Designing a nanobody against the Reyranella toxin CcdB

This site on the toxin CcdB from Reyranella posed a mixed chemical problem. A helix near the C-terminus displayed hydrophobic side chains interspersed with charged ones, while the neighboring strands and loops offered further greasy surface and exposed backbone. A binder had to cover the nonpolar patches without stripping water from polar groups and leaving them unpaired.

Target sequence: MQLEVFANPLPRARRAFPYVVVLQSDISVQGSERIITFLAARSQVASVVGRLTPIVEFAGKEFVVLMPWMTSVPVSELRTPVADLRGFRDRIVDAIDWLFLDI

Starting nanobody (VHH): QVQLVETGGGLVQAGGSLRLSCVASGGISGISVTGWFRQAPGKERDFVAGILRHLPITYYQDSVKGRFTISRDNAKNTVYLQMNSLKPEDTAVYYCKALVANLGGRPGIDHVWGRGTLVTVSS

The two are predicted to dock like this:
């Protein structure tokens, strides 16, 4: 499940944020929730993309990873993965690193 | 609601070792990164080491690579900093920091700091 992409299970603004990526390891998981963040189609993002919002690609489209918008969702809402972002692991980790270093 | 408490600081001779502990409590399920910063007298707070909660990744400031090791014990909600081959320039207050995601579908992150623990390395 970690670094897999799912349809956004949250009812608000699913059109603007069609997907989420799971950040939480399945092995380290306690309880019924998973840490995720949102993906937005790059074509729908008006502002400058920076280190905190890396670009990833799947299904022939580019998406912005909204790393500062991390949250949790119920694991029961994460059904069929639609993509795998393990090829972008370094880019995703770099964004987390930048968040942590920001004082 | 996350609280961080550092322990393990103290006075040590150059070349010695210390192990710092950072115990997290409260709403810890949102922690995504934990690590250490330090502040020497008259200097800005500076990064030392970090460990991701959900990926097997650690990272270090260049000046501590090979001497310091960060690790975690998930059962105790504790992150450790093993400091070996200590030098007088390692003298600082060491602060634990966590990056904490909001939960329940509410986007956002918080930066949480501990109170710090003093490490003094004498020559």

All structures and outcomes here were model predictions, and none was tested experimentally. Numbering is sequential along each chain and follows no antibody scheme.

In the starting model, the binder's CDR2 lay against target helix residues V93, I96 and D97, and its framework residues F37 and F47 met target F100. CDR3 ran alongside target W69 to S72. Each candidate was made from the incumbent, meaning the best design up to that point, and was compared with it.

1. K97L replaced a CDR3 lysine that lay against target F100 and hydrogen-bonded to the backbone of F100 and D102. The modelled interface deteriorated sharply, and the binder could not be placed with confidence. Leucine offered hydrocarbon but no side-chain donor, so the likely loss was an ammonium group suited to the carbonyls at the end of the target helix.

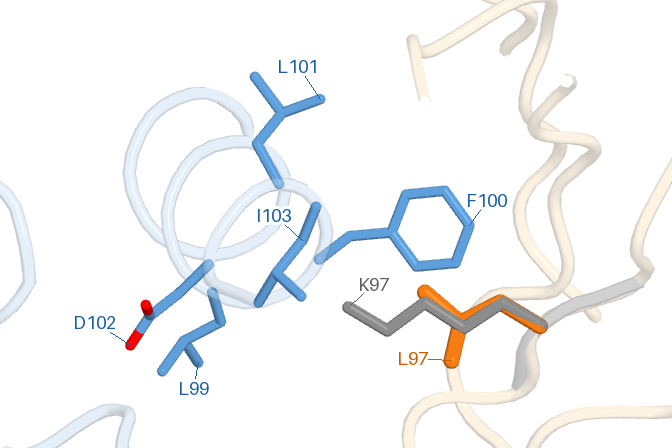
K97L overlaid on the earlier pose, with the old side chain in gray, the new one in orange and target residues L99 to I103 in blue. These views use one predicted model apiece and draw its polar contacts as dashes; the description keeps to bonds found in a majority of the models.

2. In CDR2, L52P changed a leucine that rested on target V93 and I96. A large deterioration of the modelled interface followed, with no reliable binding arrangement. Proline has less reach than leucine and restricts the backbone, so it may have both uncovered these helix residues and distorted the loop.

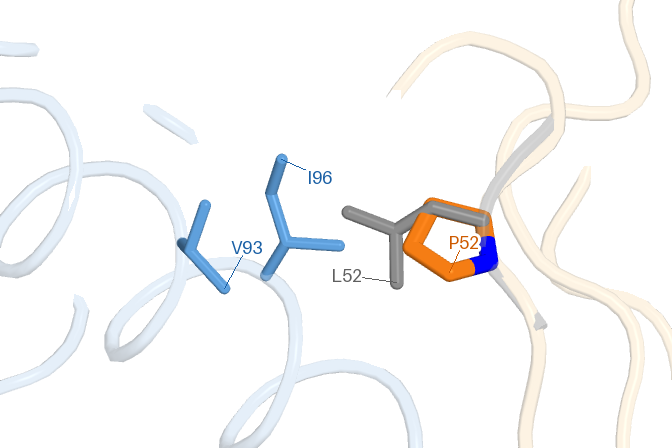
L52P overlaid on the earlier pose, with target V93 and I96.

3. G50D put an aspartate at a CDR2 position where glycine only grazed target F100. The modelled interface deteriorated badly, and no trustworthy pose emerged. A carboxylate here would probably have been crowded against the aromatic ring, with the like charge of target D97 nearby.

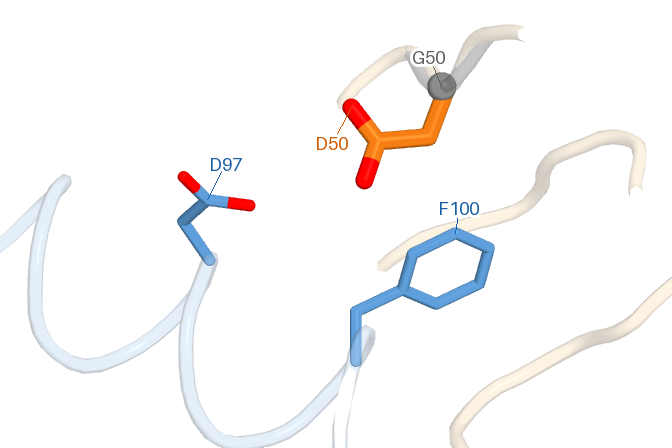
G50D overlaid on the earlier pose, with target D97 and F100.

4. S32V altered a CDR1 serine in contact with target M70. The modelled interface improved, and this candidate became the incumbent. Valine kept M70 and also reached target I96, suggesting that a small nonpolar group suited the space between those hydrophobic residues better than a hydroxyl. Elsewhere, binder H54 gained packing and a hydrogen bond to the backbone at target S25, while binder W113 lost its contact with target I103.

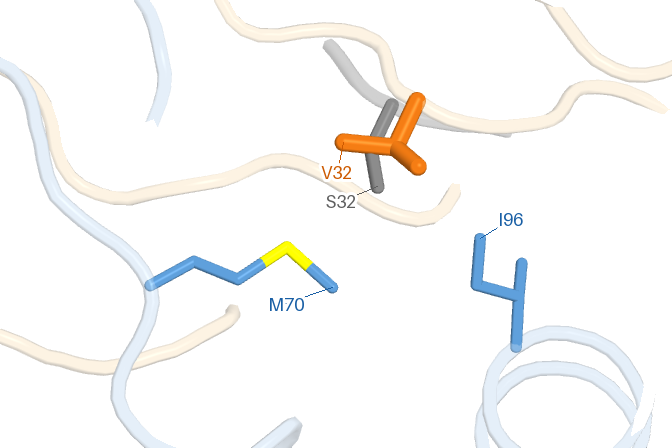
S32V with target M70 and I96.

5. L55Q exchanged a CDR2 leucine that leaned on target Q2 for glutamine. This made the modelled interface deteriorate severely, leaving the binder's placement uncertain. Two glutamines can hydrogen-bond, but the surroundings also included target L23 and V93, and a polar amide was plausibly a poor match for them.

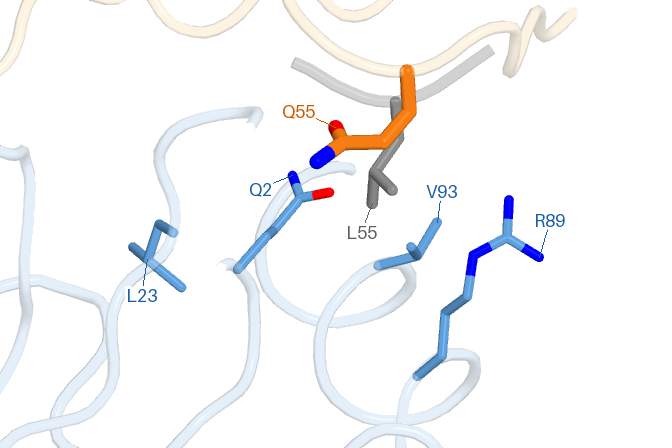
L55Q overlaid on the earlier pose, with target Q2, L23, R89 and V93.

6. Y59H swapped one ring for another in CDR2, where the incumbent's tyrosine touched target V93 and D97. The result was an improved modelled interface, making S32V/Y59H the incumbent. Histidine gave up V93 but stayed against D97 and formed a hydrogen bond to it. The shorter side chain probably placed a donor at a better distance from the aspartate.

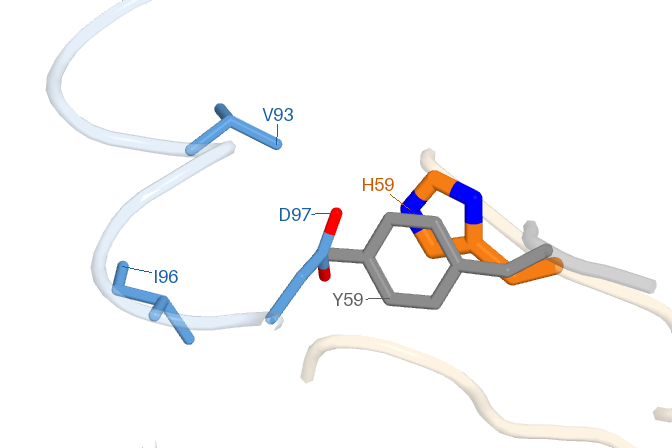
Y59H with target V93, I96 and D97.

7. P107L replaced the CDR3 proline nestled against target F38 and W69. The modelled interface deteriorated. The binder sat differently, with leucine touching target L66 and W69 but no longer F38. Hydrophobicity alone seemed insufficient, perhaps because proline's compact ring also held the loop in shape.

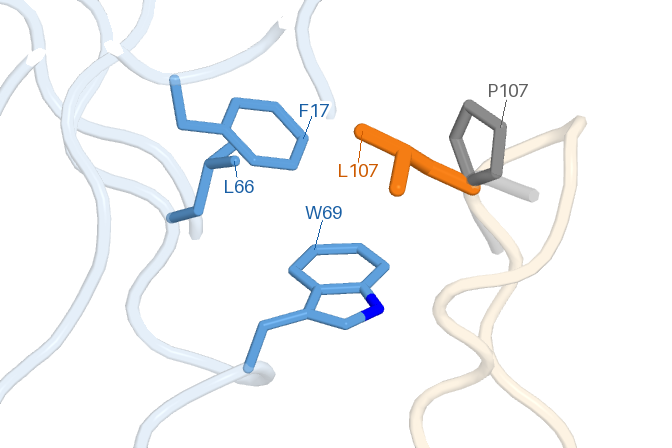
P107L with the two binders superimposed, beside target F17, L66 and W69.

8. G30S added a small side chain to a CDR1 glycine that only brushed target I35. The modelled interface deteriorated greatly. The pose changed, and serine found no consistent partner. So faint an original contact did not explain the result, although the loop may have needed glycine's backbone freedom.

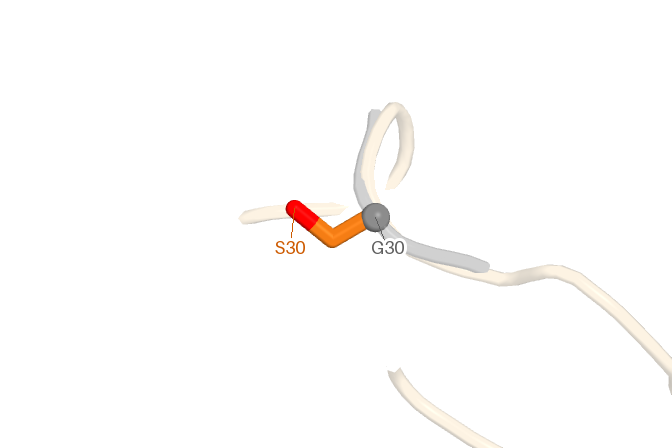
Close-up of G30S with the two binders superimposed.

9. R106N changed a CDR3 arginine whose backbone hydrogen-bonded to target T71. There was a steep deterioration in the modelled interface, and asparagine made no lasting target contact in the resulting, different pose. It could in principle have made the same backbone bond, so the contacts left the cause unclear. An effect on loop conformation or charge was possible.

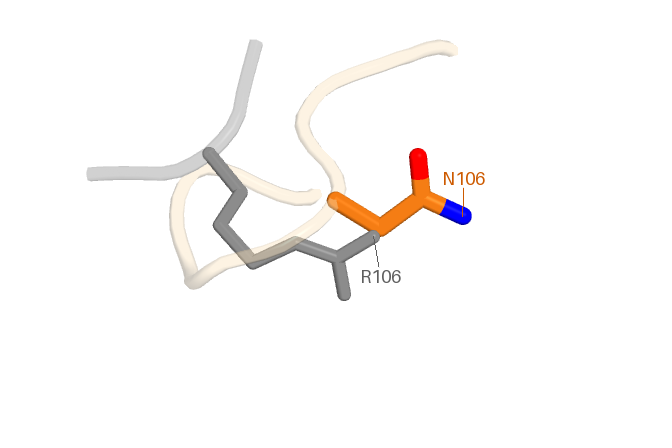
Close-up of R106N with the two binders superimposed.

10. G108R introduced arginine where a CDR3 glycine formed a backbone-to-backbone hydrogen bond with target M70. Relative to the incumbent, the modelled interface deteriorated. In an altered pose, the arginine merely skimmed target W69 and the M70 bond was gone. A bulky side chain probably hindered the close approach of the two main chains.

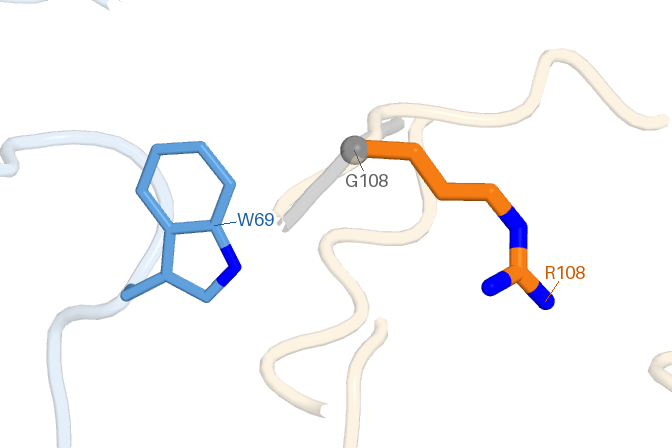
G108R with the two binders superimposed, beside target W69.

11. G105D altered another CDR3 glycine, whose backbone hydrogen-bonded to target T71 and to the main chain of S72. The modelled interface deteriorated sharply. The binder shifted, leaving aspartate without a stable contact. Added bulk, charge or reduced backbone freedom could each have disrupted the pairing with this target strand.

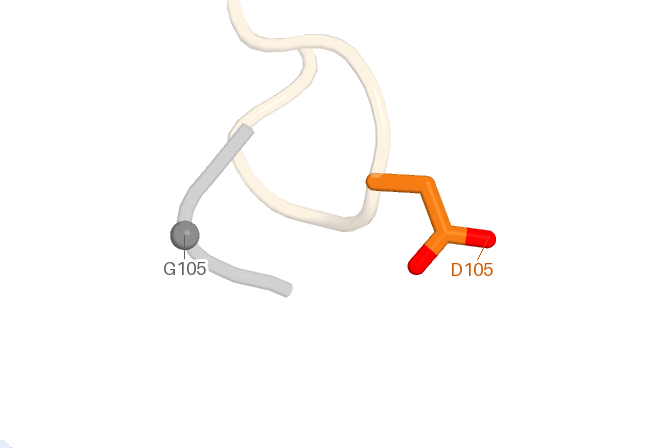
Close-up of G105D with the two binders superimposed.

12. S29A removed the hydroxyl from a CDR1 serine in marginal contact with target I35. The modelled interface was essentially unchanged, and the mutation was not carried forward. Alanine touched I35 just as lightly, so the hydroxyl appeared dispensable. Binder H111 gained a hydrogen bond to the backbone of target D102, without evident benefit.

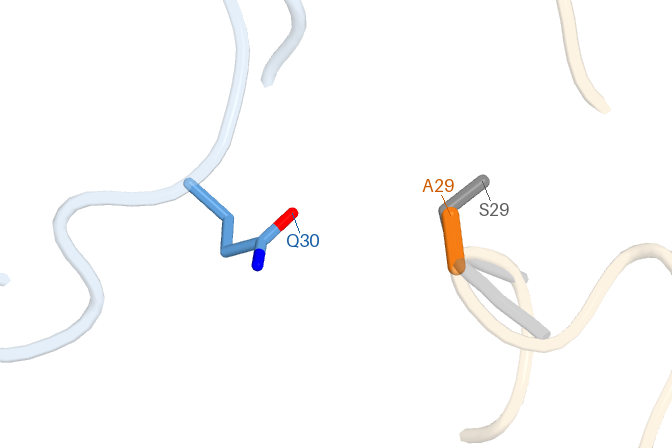
S29A with target Q30.

13. L99T shortened the binder's CDR3 leucine that met the target's own L99, in the helix. The modelled interface deteriorated by a wide margin. The pose was different, and threonine held no steady contact. Being shorter and partly polar, it was probably unable to fill the hydrophobic space that leucine had occupied.

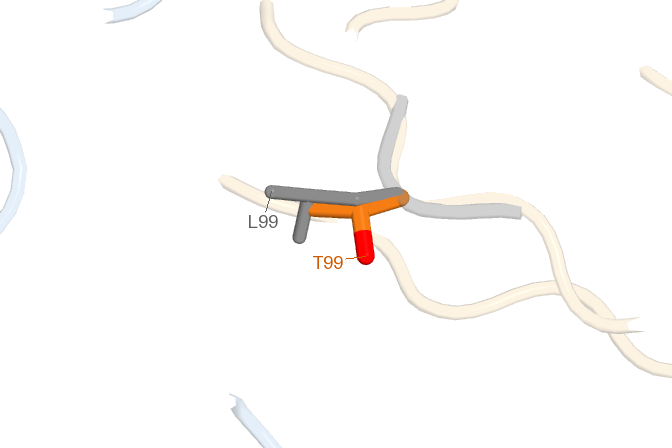
Close-up of the binder's L99T mutation with the two binders superimposed.

14. G35L placed leucine at the end of CDR1, where glycine lay just within reach of target F100. Severe deterioration of the modelled interface followed, with no dependable pose. Leucine would normally suit a phenylalanine partner, so crowding was the likelier cause. As at binder position 50, the absence of a side chain may have left room for the target's ring.

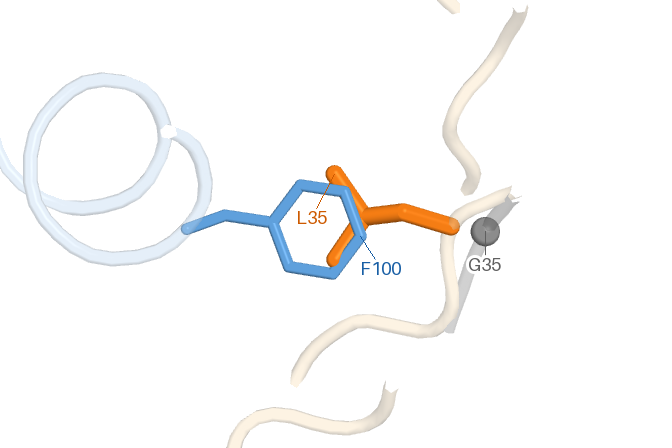
G35L overlaid on the earlier pose, with target F100.

15. S29D put a negative charge in place of the CDR1 serine that grazed target I35. The modelled interface deteriorated heavily, and aspartate had no regular partner in the changed pose. Since alanine had been tolerated, the trouble presumably came from aspartate's charge or extra size rather than from losing the hydroxyl.

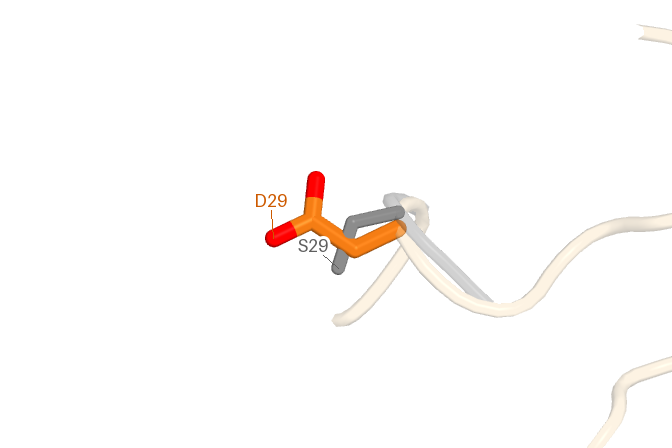
Close-up of S29D with the two binders superimposed.

16. G105S tried serine at the CDR3 glycine whose backbone bonded to target T71 and S72. The deterioration of the modelled interface was large. The binder moved, and serine kept no persistent target contact. Because a small neutral residue fared much like aspartate, charge alone could not account for both, and the position probably required glycine's size or backbone angles.

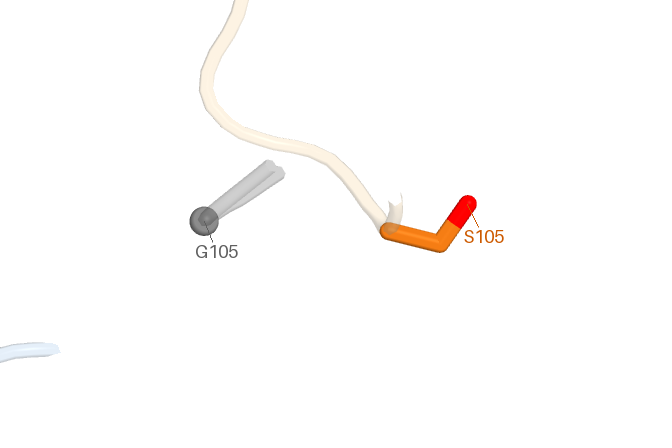
Close-up of G105S with the two binders superimposed.

17. K97W substituted tryptophan for the CDR3 lysine, which in the incumbent lay against target F100 and hydrogen-bonded to its backbone. The modelled interface deteriorated drastically, and no convincing complex was predicted. Neither leucine nor a large aromatic had replaced lysine successfully, which pointed to a need for its slender chain and charged donor tip.

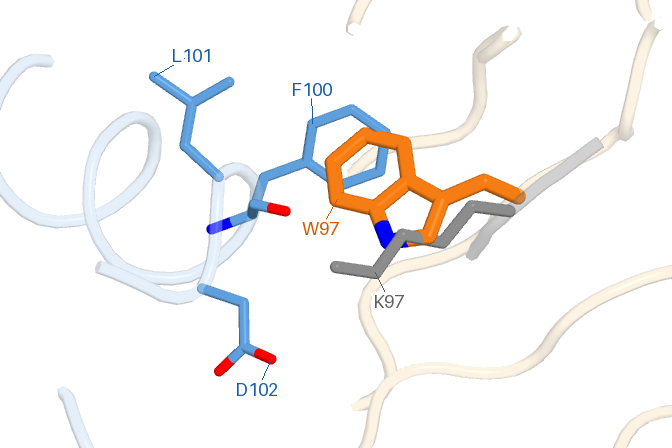
K97W overlaid on the earlier pose, with target F100, L101 and D102.

18. L55F enlarged the CDR2 leucine that contacted target Q2. With this mutation the modelled interface improved, and S32V/L55F/Y59H became the incumbent. Phenylalanine retained Q2 and added target L3, R89, V93 and I96, although binder L52 lost its contact with V93. The broad nonpolar ring seemed to bridge the target's N-terminal segment and helix, a reading consistent with the poor showing of glutamine here.

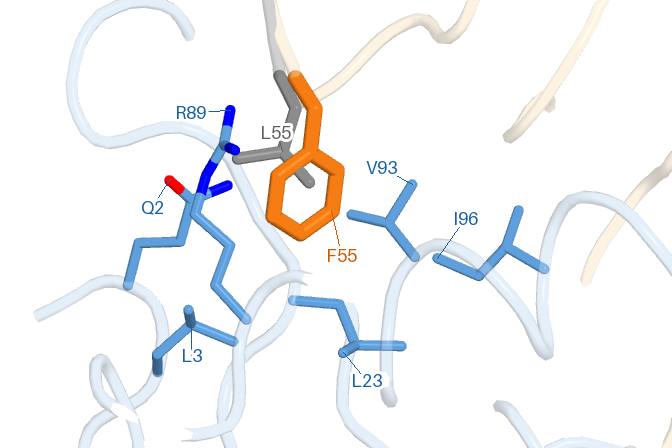
L55F with target Q2, L3, L23, R89, V93 and I96.

19. P56A replaced the adjacent CDR2 proline, which made only glancing contact with target R89. The modelled interface stayed about the same, so the incumbent was retained. Alanine had no consistent contact, but the backbone of binder F55 gained a hydrogen bond to target R89, and binder A101 met target I35. Those gains may have been minor, or offset by a more flexible loop.

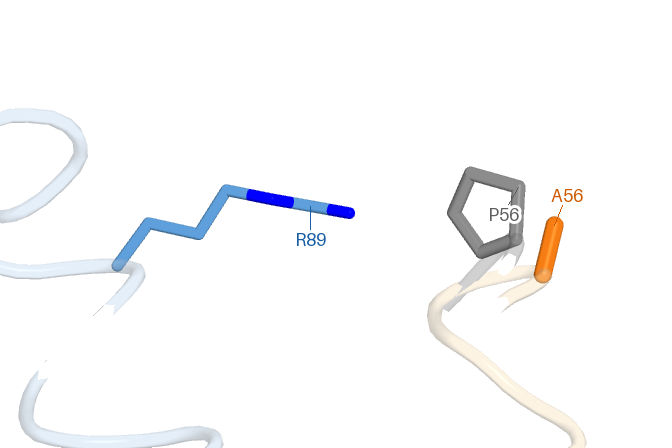
P56A with target R89.

The best design overall was S32V/L55F/Y59H. Its modelled interface was greatly improved over that of the starting nanobody and was predicted with confidence.

Final sequence: QVQLVETGGGLVQAGGSLRLSCVASGGISGIVVTGWFRQAPGKERDFVAGILRHFPITHYQDSVKGRFTISRDNAKNTVYLQMNSLKPEDTAVYYCKALVANLGGRPGIDHVWGRGTLVTVSS

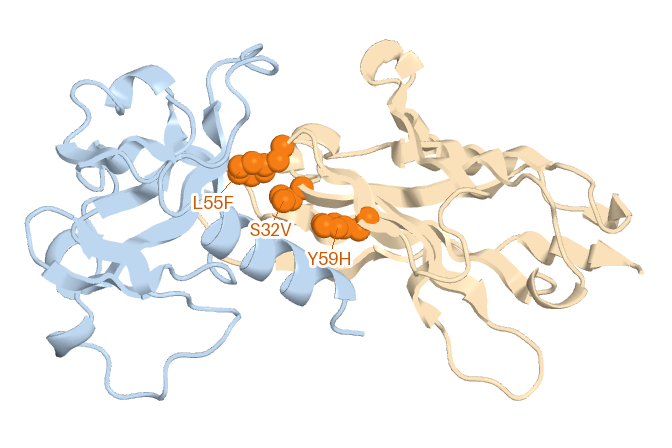
The whole final complex, with the target in pale blue, the binder in pale orange and the side chains that differ from the start as orange spheres.

Against this target, the predictions favored nonpolar cover for the helix, with hydrogen-bond donors placed at its polar groups. That meant a small hydrophobe such as valine at binder position 32, between target M70 and I96, and phenylalanine at 55, spanning from the target's N-terminus to the helix. Histidine at 59 supplied a partner for target D97, and lysine at 97 supplied one for the backbone of target F100. Binder V33, F37, F47 and L99 surrounded the F100 side chain, while binder L52 covered target I96. Of those hydrophobic residues only the leucines were varied, and both were preferred to their replacements.

The predictions also favored leaving CDR3 intact where its backbone followed target M70 to S72, including binder G105, R106, P107 and G108. The changes to avoid were side chains added at binder glycines 30, 35, 50, 105 and 108, polar substitutes at 55 or 99, proline at 52, aspartate at 29 and hydrophobic replacements for K97.